# Mutating a minibinder against Escherichia coli PssA

The binder covered a surface of helices, strands and loops on the PLD phosphodiesterase domain of PssA, the CDP-diacylglycerol–serine O-phosphatidyltransferase of Escherichia coli. Aromatic and aliphatic side chains lay there alongside polar and charged ones. The 76-residue minibinder met them mainly through its third and fourth helices.

Target sequence: VDFFYAPADFRETLLEKIASAKQRICIVALYLEQDDGGKGILNALYEAKRQRPELDVRVLVDWHRAQRGRIGAAASNTNADWYCRMAQENPGVDVPVYGVPINTREALGVLHFKGFIIDDSVLYSGASLNDVYLHQHDKYRYDRYHLIRNRKMSDIMFEWVTQNIMNGRGVNRLDDVNRPKSPEIKNDIRLFRQELRD

Starting binder: SRRRAERRIRRLIRRLRAGESLEALVDELERSARSRREREIASLAMLALFIYKVMGTSEREAVDIFLEVVDEVMAQ

The two are predicted to dock like this:
Amino acid sequence: VDFFYAPADFRETLLEKIASAKQRICIVALYLEQDDGGKGILNALYEAKRQRPELDVRVLVDWHRAQRGRIGAAASNTNADWYCRMAQENPGVDVPVYGVPINTREALGVLHFKGFIIDDSVLYSGASLNDVYLHQHDKYRYDRYHLIRNRKMSDIMFEWVTQNIMNGRGVNRLDDVNRPKSPEIKNDIRLFRQELRD
Amino acid sequence: SRRRAERRIRRLIRRLRAGESLEALVDELERSARSRREREIASLAMLALFIYKVMGTSEREAVDIFLEVVDEVMAQ
């Protein structure tokens, strides 16, 4: 187990783990922004998949947030637009970015986890768990970043994300230009949110 | 000191193995963890509690994972 207290050290470790991944990468976050940090991560995912086409790569982010317009930007400049451009620029290299359709109030346990499952390792931000779990304690926690090498933990988290989140109703690929519009899947979104509450 | 923190952590581990709840351990560490080592273990305990409460494993499975990871940390 490694503990990191600087974001730069965590980022460096994350990019190294992505580049050396052999079996699977599953990223769960509220958003993947097209800034220097997010571009570095998405570029690394495409490069890893290009080098190892059998690598299982999955990204899960919030459906609605990825499709918000940016102030002062061109109309087609959302994070989802960026995901689509990356897919178009890398034909034959499959890096799906799934949009999970939950709102901020309902996302307390799901996307605030902000975890990276890479082979038998789990990388995560401890602050994310404070927001999700410790909400009922009203306590600030100041742990930072962790790399945990544990197969059981990695398998449990990967299985939970794939079975309960990724396969949910109304979950669609944001990197697909033909993806449905939110009104077209309104009922699926409502049912998905109900299933998460249960 | 690190030696004092590690003795305390080993005592908490024994209490956990004896049947004390994972949530009670997290609560105690949050109230009283002062050293870096104690805060590191508290963070791992919170992750284990997340696995139990949010991901819906049994408490025993979450505890077993926590103990596996903590044994690794304490051997370093």
């Amino acid at each position: 187990v490694d503990f990191f207290y600087a974001p730069a050290d965590f980022r460096e470790t994350l990019l190294e783990k992505i580049a050396s991944a052999k079996q699977r990468i599953c990223i769960v976050a509220l958003y993947l922004e097209q800034d220097d940090g997010g571009k570095g991560i998405l570029n690394a995912l495409y490069e890893a998949k290009r080098q190892r086409p059998e690598l299982d790569v999955r990204v899960l982010v919030d459906w609605h947030r990825a499709q918000r317009g940016r102030i002062g930007a061109a109309a087609s400049n959302t994070n989802a637009d960026w995901y689509c451009r990356m897919a178009q620029e890398n034909p034959g290299v499959d890096v799906p970015v799934y949009g999970v359709p939950i709102n901020t109030r309902e996302a307390l346990g799901v996307l605030h986890f902000k975890g990276f499952i890479i082979d038998d390792s789990v990388l995560y931000s401890g602050a994310s768990l404070n927001d999700v779990y410790l909400h009922q304690h009203d306590k600030y926690r100041y742990d930072r970043y962790h790399l945990i090498r544990n197969r059981k933990m990695s398998d449990i988290m990967f299985e939970w994300v794939t079975q309960n989140i990724m396969n949910g109703r109304g979950v669609n690929r944001l990197d697909d230009v033909n993806r449905p519009k939110s009104p077209e899947i309104k009922n699926d979104i409502r049912l998905f949110r109900q299933e998460l509450r249960d | 000191s690190r030696r004092r923190a590690e003795r305390r952590i080993r005592r908490l581990i024994r209490r956990l193995r004896a049947g004390e709840s994972l949530e009670a351990l997290v609560d105690e560490l949050e109230r009283s963890a002062r050293s870096r080592r104690e805060r590191e273990i508290a963070s791992l305990a919170m992750l284990a509690l997340f696995i139990y409460k949010v991901m819906g494993t049994s408490e025993r499975e979450a505890v077993d994972i926590f103990l596996e990871v903590v044994d690794e940390v304490m051997a370093q």

All structures and effects described here were computed, and none was confirmed by experiment. Each step mutated the reference, meaning the best design so far, and was compared with it. Mutated residues always belong to the binder, and the partners they touched belong to the target.

1. Arg39→Gln and Phe50→Ile changed helix 3, where arginine had rested on the target's Tyr142 and phenylalanine on its Phe113 and Leu129. The mutations were predicted to boost affinity, and both entered the reference. Gln39 hydrogen-bonded to target Arg144, while Ile50 lay against Leu129, Val132 and Tyr133. Removing a positive charge near Arg144 may have helped, but neither mutation was tested alone.

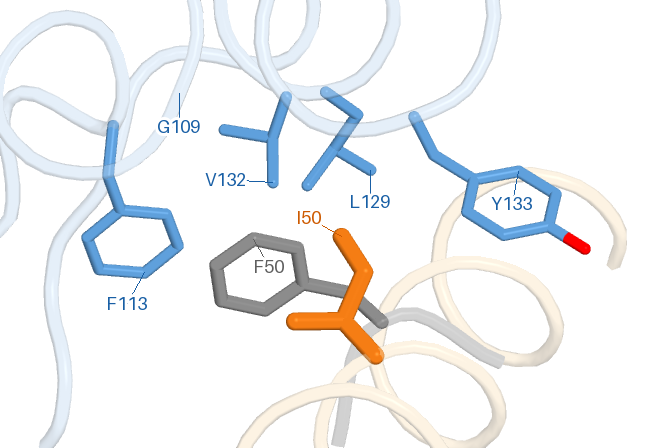
Phe50→Ile, with the old side chain in gray, the new one in orange, and target residues including Phe113, Leu129, Val132 and Tyr133 in blue. The close-ups each come from a single predicted structure, whose polar contacts are dashed; only those that persist from model to model count as bonds in the text.

2. Arg36→Glu and Glu40→Gln altered two helix 3 neighbors of target Tyr5: the arginine touched it, and the glutamate hydrogen-bonded to it while contacting Phe3. The predicted call was essentially unchanged binding, so the reference stayed. Glu36 formed a salt bridge with target Arg144 and a hydrogen bond to Tyr5, and Gln40 kept the glutamate's contacts. An added salt bridge thus did not guarantee a better design.

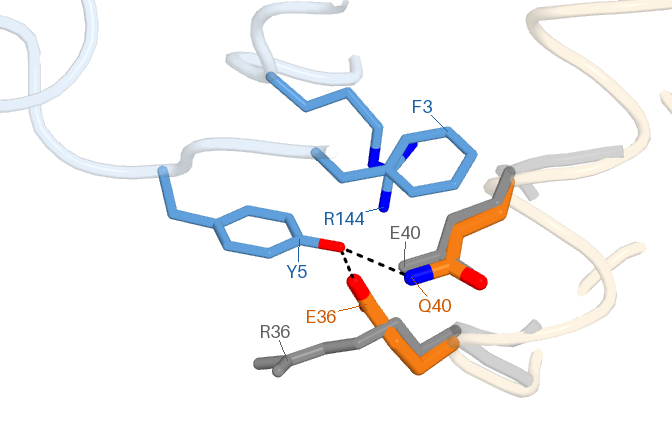
Arg36→Glu and Glu40→Gln beside target Phe3, Tyr5 and Arg144.

3. Ser43→Gly and Val54→Pro replaced helix 3 residues that leaned on the target's His146 and Trp160, respectively. With both present, the binder's modelled hold loosened. Gly43 hardly reached His146, Pro54 made a backbone hydrogen bond to Trp160, and the binder shifted on the target. Glycine and proline both tend to destabilize helices, so either could have been responsible.

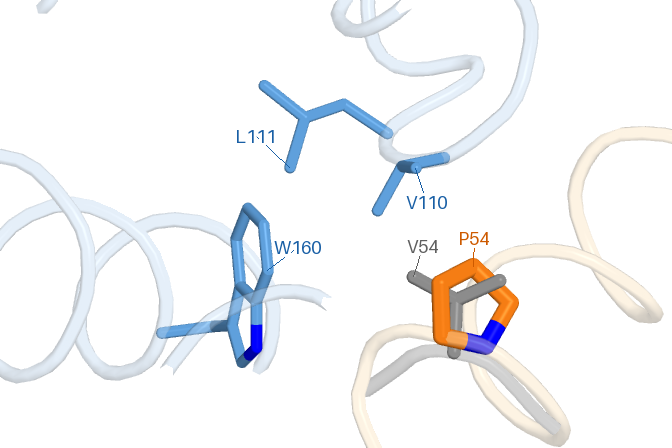
Val54→Pro near target Val110, Leu111 and Trp160.

4. Val69→Leu enlarged a helix 4 side chain touching target Val1, Ile148 and Asn150. Once it was introduced, the design was predicted to be neither a tighter nor a weaker binder, and it was set aside. Leucine retained the Val1 and Ile148 contacts, suggesting room for a slightly larger aliphatic group.

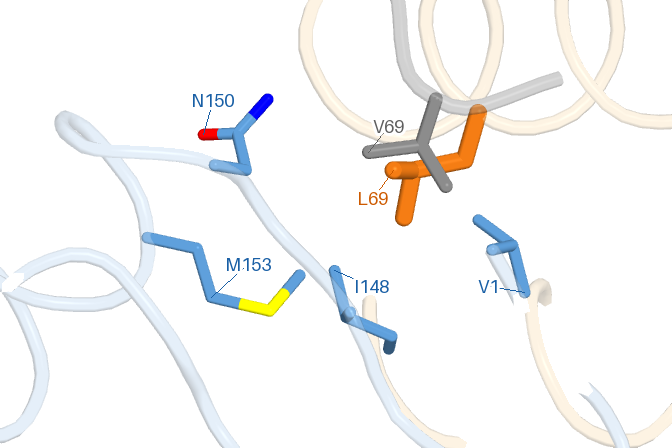
Val69→Leu among target Val1, Ile148, Asn150 and Met153.

5. Glu23→Ala in helix 2 and Gln39→Arg in helix 3 replaced the hydrogen-bond partners of target Tyr133 and Arg144, respectively. The expected effect was weaker binding. Ala23 had no lasting contact, and Arg39 engaged target Tyr140 but brought its positive charge close to Arg144. Repulsion, the lost hydrogen bonds or both could explain the decline.

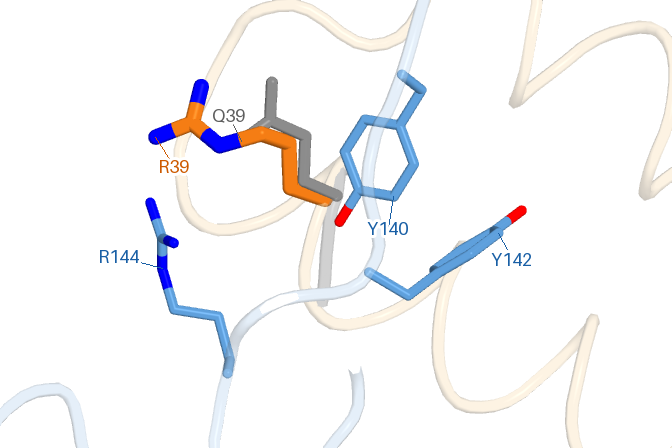
Gln39→Arg beside target Tyr140, Tyr142 and Arg144.

6. Gln39→Trp and Leu49→Trp put large rings on helix 3, where glutamine had bonded to target Arg144 and leucine had touched Tyr133. The mutations compromised predicted affinity. Trp39 lay against Tyr140, Tyr142 and Arg144 without the hydrogen bond, and Trp49 stayed on Tyr133. The binder's Met46 lost target Leu129 and Leu134, so the bulk may have disturbed nearby packing, although those contacts also vanished in harmless steps.

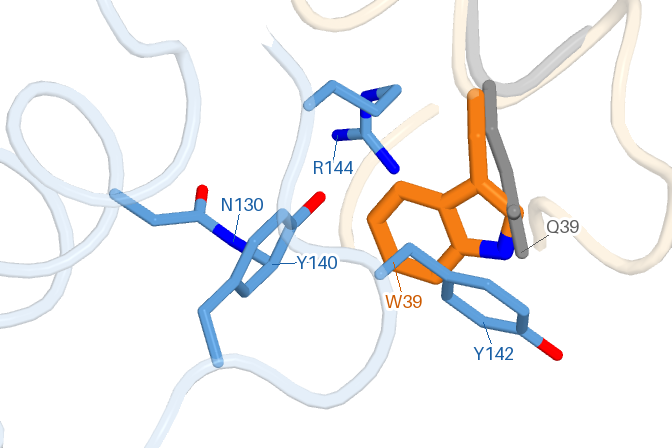
Gln39→Trp with target Asn130, Tyr140, Tyr142 and Arg144.

7. Leu47→Val shortened a helix 3 residue nestled among target Phe113, Tyr124, Leu129, Met153 and Met157. The prediction showed little effect on binding, and the reference stood. Valine still reached Tyr124, Leu129 and Met153, which apparently sufficed in this hydrophobic patch.

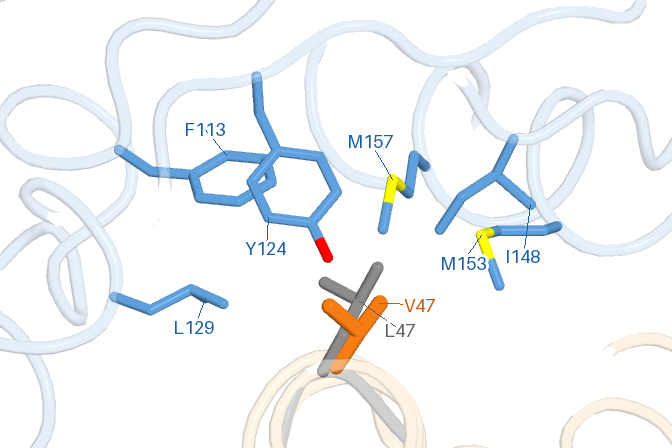
Leu47→Val among target Phe113, Tyr124, Leu129, Met153 and Met157.

8. Glu68→Gln neutralized a helix 4 residue that had a hydrogen bond to target Asn150 and a salt bridge with Lys152. With glutamine present, the binder's computed grip held steady, and the mutation was not kept. The hydrogen bond survived while the salt bridge disappeared, implying that the charge pair contributed little.

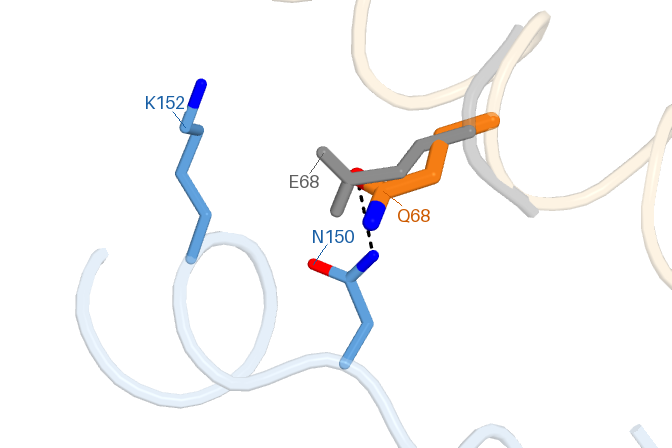
Glu68→Gln next to target Asn150 and Lys152.

9. Ile65→Tyr changed a helix 4 residue seated against target Lys152 and Met153. Once it was introduced, the design became a far weaker binder in the prediction. Tyrosine kept both partners and added Ile156, while the binder's Leu47 lost target Met153. The ring's own contacts did not explain so large a drop, but its bulk may have unsettled the neighboring hydrophobic packing.

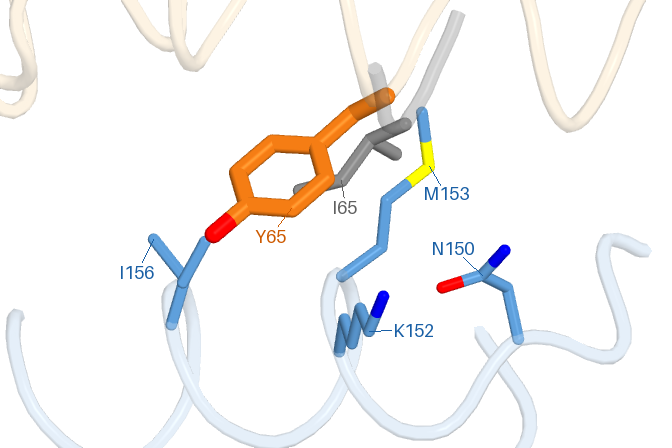
Ile65→Tyr beside target Asn150, Lys152, Met153 and Ile156.

10. Leu47→Val and Val69→Leu were combined, the first in the patch around target Tyr124, Leu129 and Met153, the second against Val1, Ile148 and Asn150. The predicted effect was slightly stronger binding, and this design became the reference. Val47 gave up Phe113 and Met157, while Leu69 kept all the old valine's partners. Neither had helped alone, so shrinking one side chain and enlarging the other perhaps seated the helices a little better.

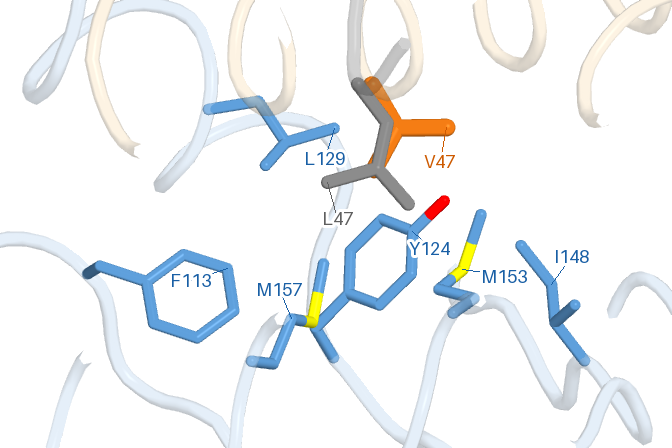
Leu47→Val with surrounding target residues including Tyr124, Leu129, Ile148 and Met153.

11. Glu40→Val replaced the helix 3 glutamate that contacted target Phe3 and hydrogen-bonded to Tyr5. The mutation lowered computed affinity. Valine kept only Phe3, and the binder's Arg36 left Tyr5 and sat near the like-charged target Arg144. The site probably preferred a polar side chain, and valine is also less suited to a helix.

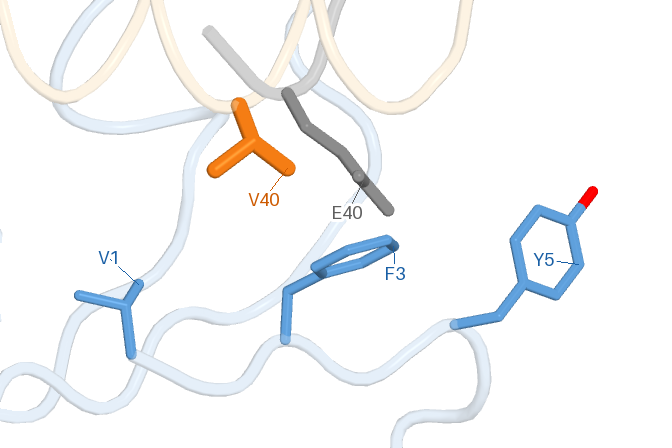
Glu40→Val near target Val1, Phe3 and Tyr5.

12. Glu30→Leu in helix 2 and Glu61→Val in helix 4 removed acidic residues that touched target Tyr140 and Ile156, respectively. The predicted call was no real change in binding, and neither was carried forward. Leu30 settled against Tyr133 and Tyr142, whereas Val61 only grazed Lys152 and Ile156. Either both positions were tolerant or their effects cancelled.

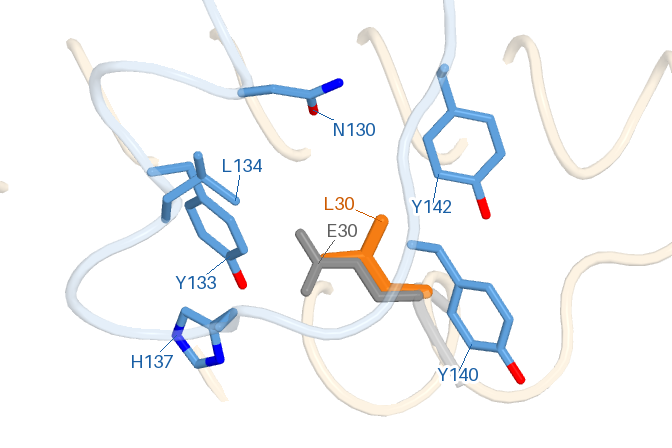
Glu30→Leu with target residues including Tyr133, Tyr140 and Tyr142.

13. Ser43→Glu lengthened a helix 3 residue that hydrogen-bonded to target His146. With glutamate present, the modelled hold tightened slightly, and the mutation joined the reference. Glu43 kept that bond, lay against Tyr142, Arg144 and His146, and formed a salt bridge with Arg144. Its reach and negative charge plausibly suited the arginine in this loop.

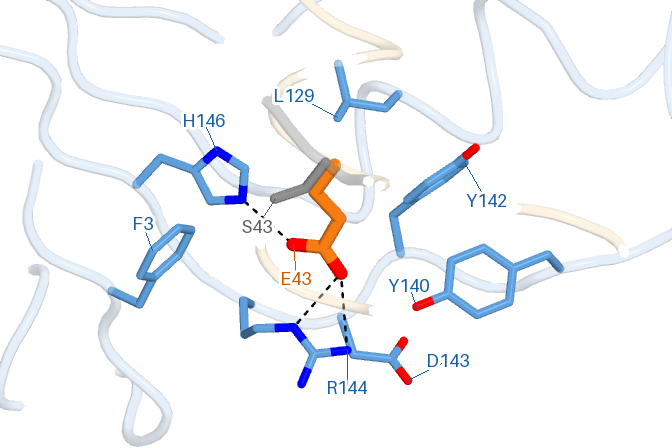
Ser43→Glu facing target Tyr142, Asp143, Arg144 and His146.

14. Glu40→Gln and Glu43→Ser removed charges from helix 3, one beside target Phe3 and Tyr5, the other beside Tyr142, Arg144 and His146. Once they were introduced, the binder was predicted to be about as tight as before, leaving the reference in place. Gln40 touched Phe3 without bonding to Tyr5, and Ser43 made only glancing contacts. This suggested that neither the Tyr5 bond nor the Arg144 salt bridge was essential.

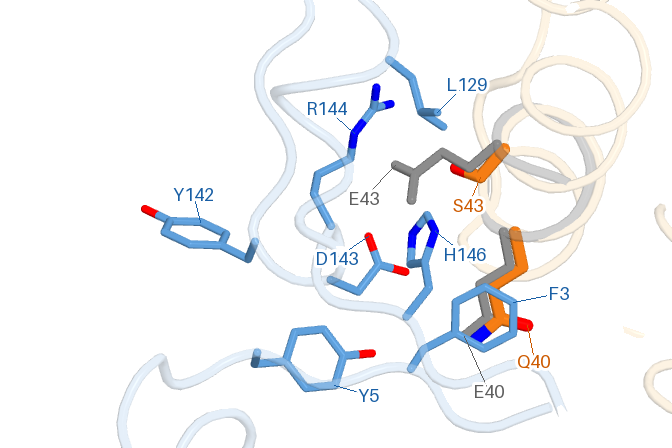
Glu40→Gln and Glu43→Ser with target residues including Phe3, Tyr5, Arg144 and His146.

15. Val54→Trp replaced a helix 3 residue that brushed target Leu108, Val132 and Trp160, and Gln76→Trp replaced the terminal residue, which hydrogen-bonded to the backbone of target Val1. Binding was expected to be neither stronger nor weaker, and both were dropped. Trp54 met Gly109 and Val132 and made a backbone hydrogen bond to Trp160, while Trp76 found no stable partner. Gains and losses may have balanced.

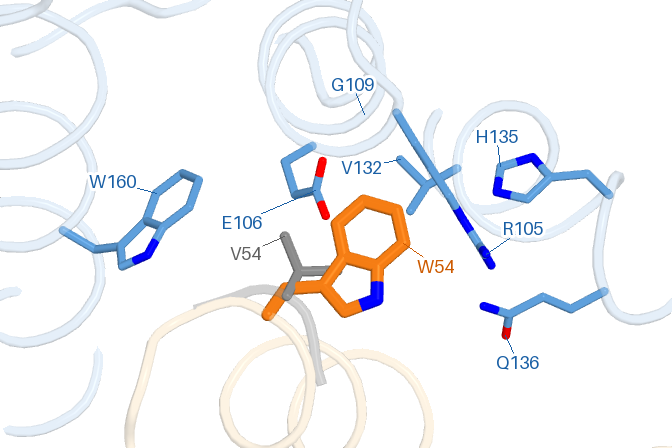
Val54→Trp near target residues including Gly109, Val132 and Trp160.

16. Glu40→Trp and Gln76→Ile changed the partner of target Phe3 and Tyr5 and that of the Val1 backbone. The mutations severely compromised predicted affinity. Trp40 preserved both the Phe3 contact and a hydrogen bond to Tyr5, Ile76 scarcely reached Val1, and the binder's Arg36 lost Tyr5. These contacts hardly explained the size of the loss, though a poorly accommodated ring at position 40 was one possibility.

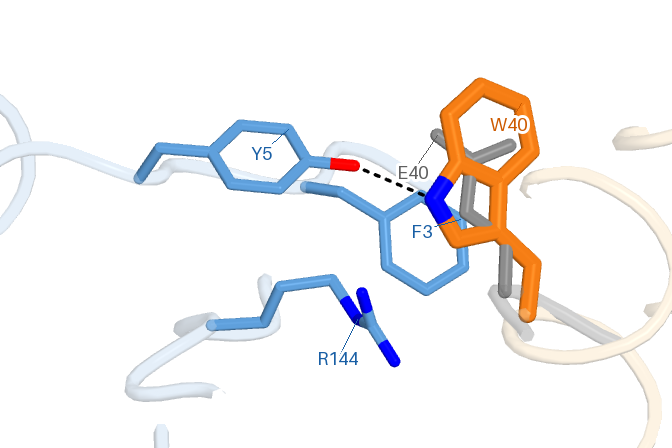
Glu40→Trp beside target Phe3, Tyr5 and Arg144.

17. Glu40→Phe and Val54→Phe placed rings on helix 3, where glutamate had engaged target Phe3 and Tyr5 and valine had skimmed Leu108, Val132 and Trp160. The predicted call was greatly reduced binding. Phe40 touched Val1, Phe3 and His146 but lacked the Tyr5 bond, and Phe54 reached Arg105, Glu106 and Val132, with a backbone bond to Trp160. Earlier steps made position 40 the likelier cause, although this pair did not isolate it.

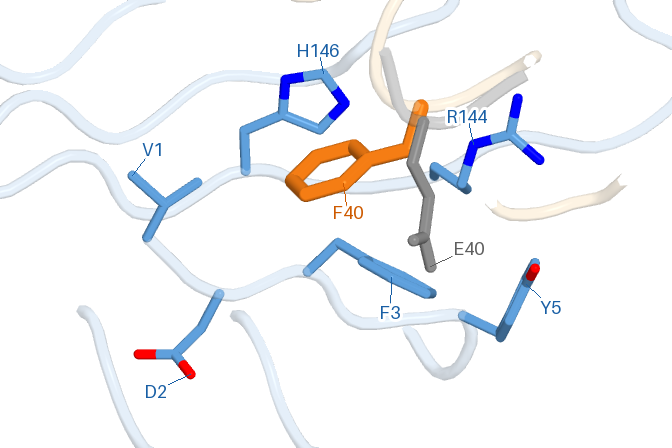
Glu40→Phe among target residues including Val1, Phe3, Tyr5 and His146.

The best design was the reference from step 13, carrying Arg39→Gln, Ser43→Glu, Leu47→Val, Phe50→Ile and Val69→Leu. Its predicted binding was far better than that of the starting design, and its interface was modelled with confidence.

Final binder: SRRRAERRIRRLIRRLRAGESLEALVDELERSARSRREQEIAELAMVALIIYKVMGTSEREAVDIFLELVDEVMAQ

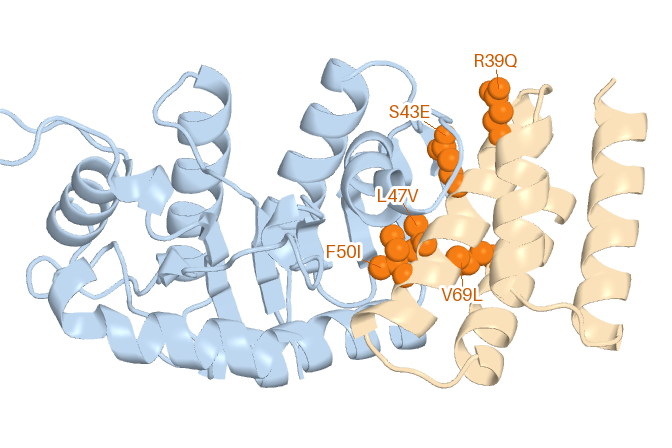
The final complex, with the target in pale blue, the binder in pale orange and the side chains that differ from the start as orange spheres.

Overall, the predictions favored a hydrophobic center built from modestly sized side chains. Binder Val47 and Ile50 covered target Tyr124, Leu129, Val132, Tyr133 and Met153, while binder Ile51, Met55 and Ile65 lined the target helix from Lys152 to Trp160. Binder Leu44, Leu69 and Val73 covered target Val1, Phe3 and Ile148. The small benefit of Val47 and Leu69 appeared only when they came together.

Beside this center, the predictions favored polar binder residues: glutamine at 39 and, slightly, glutamate at 43 facing target Arg144, with glutamate or glutamine at 40 near Phe3 and Tyr5. Charge at binder position 68 appeared optional. They argued most directly against tyrosine at 65 and valine at 40. On the less certain evidence of paired mutations, they also discouraged aromatic rings at 40, arginine at 39, tryptophans at 39 and 49, and glycine or proline within helix 3.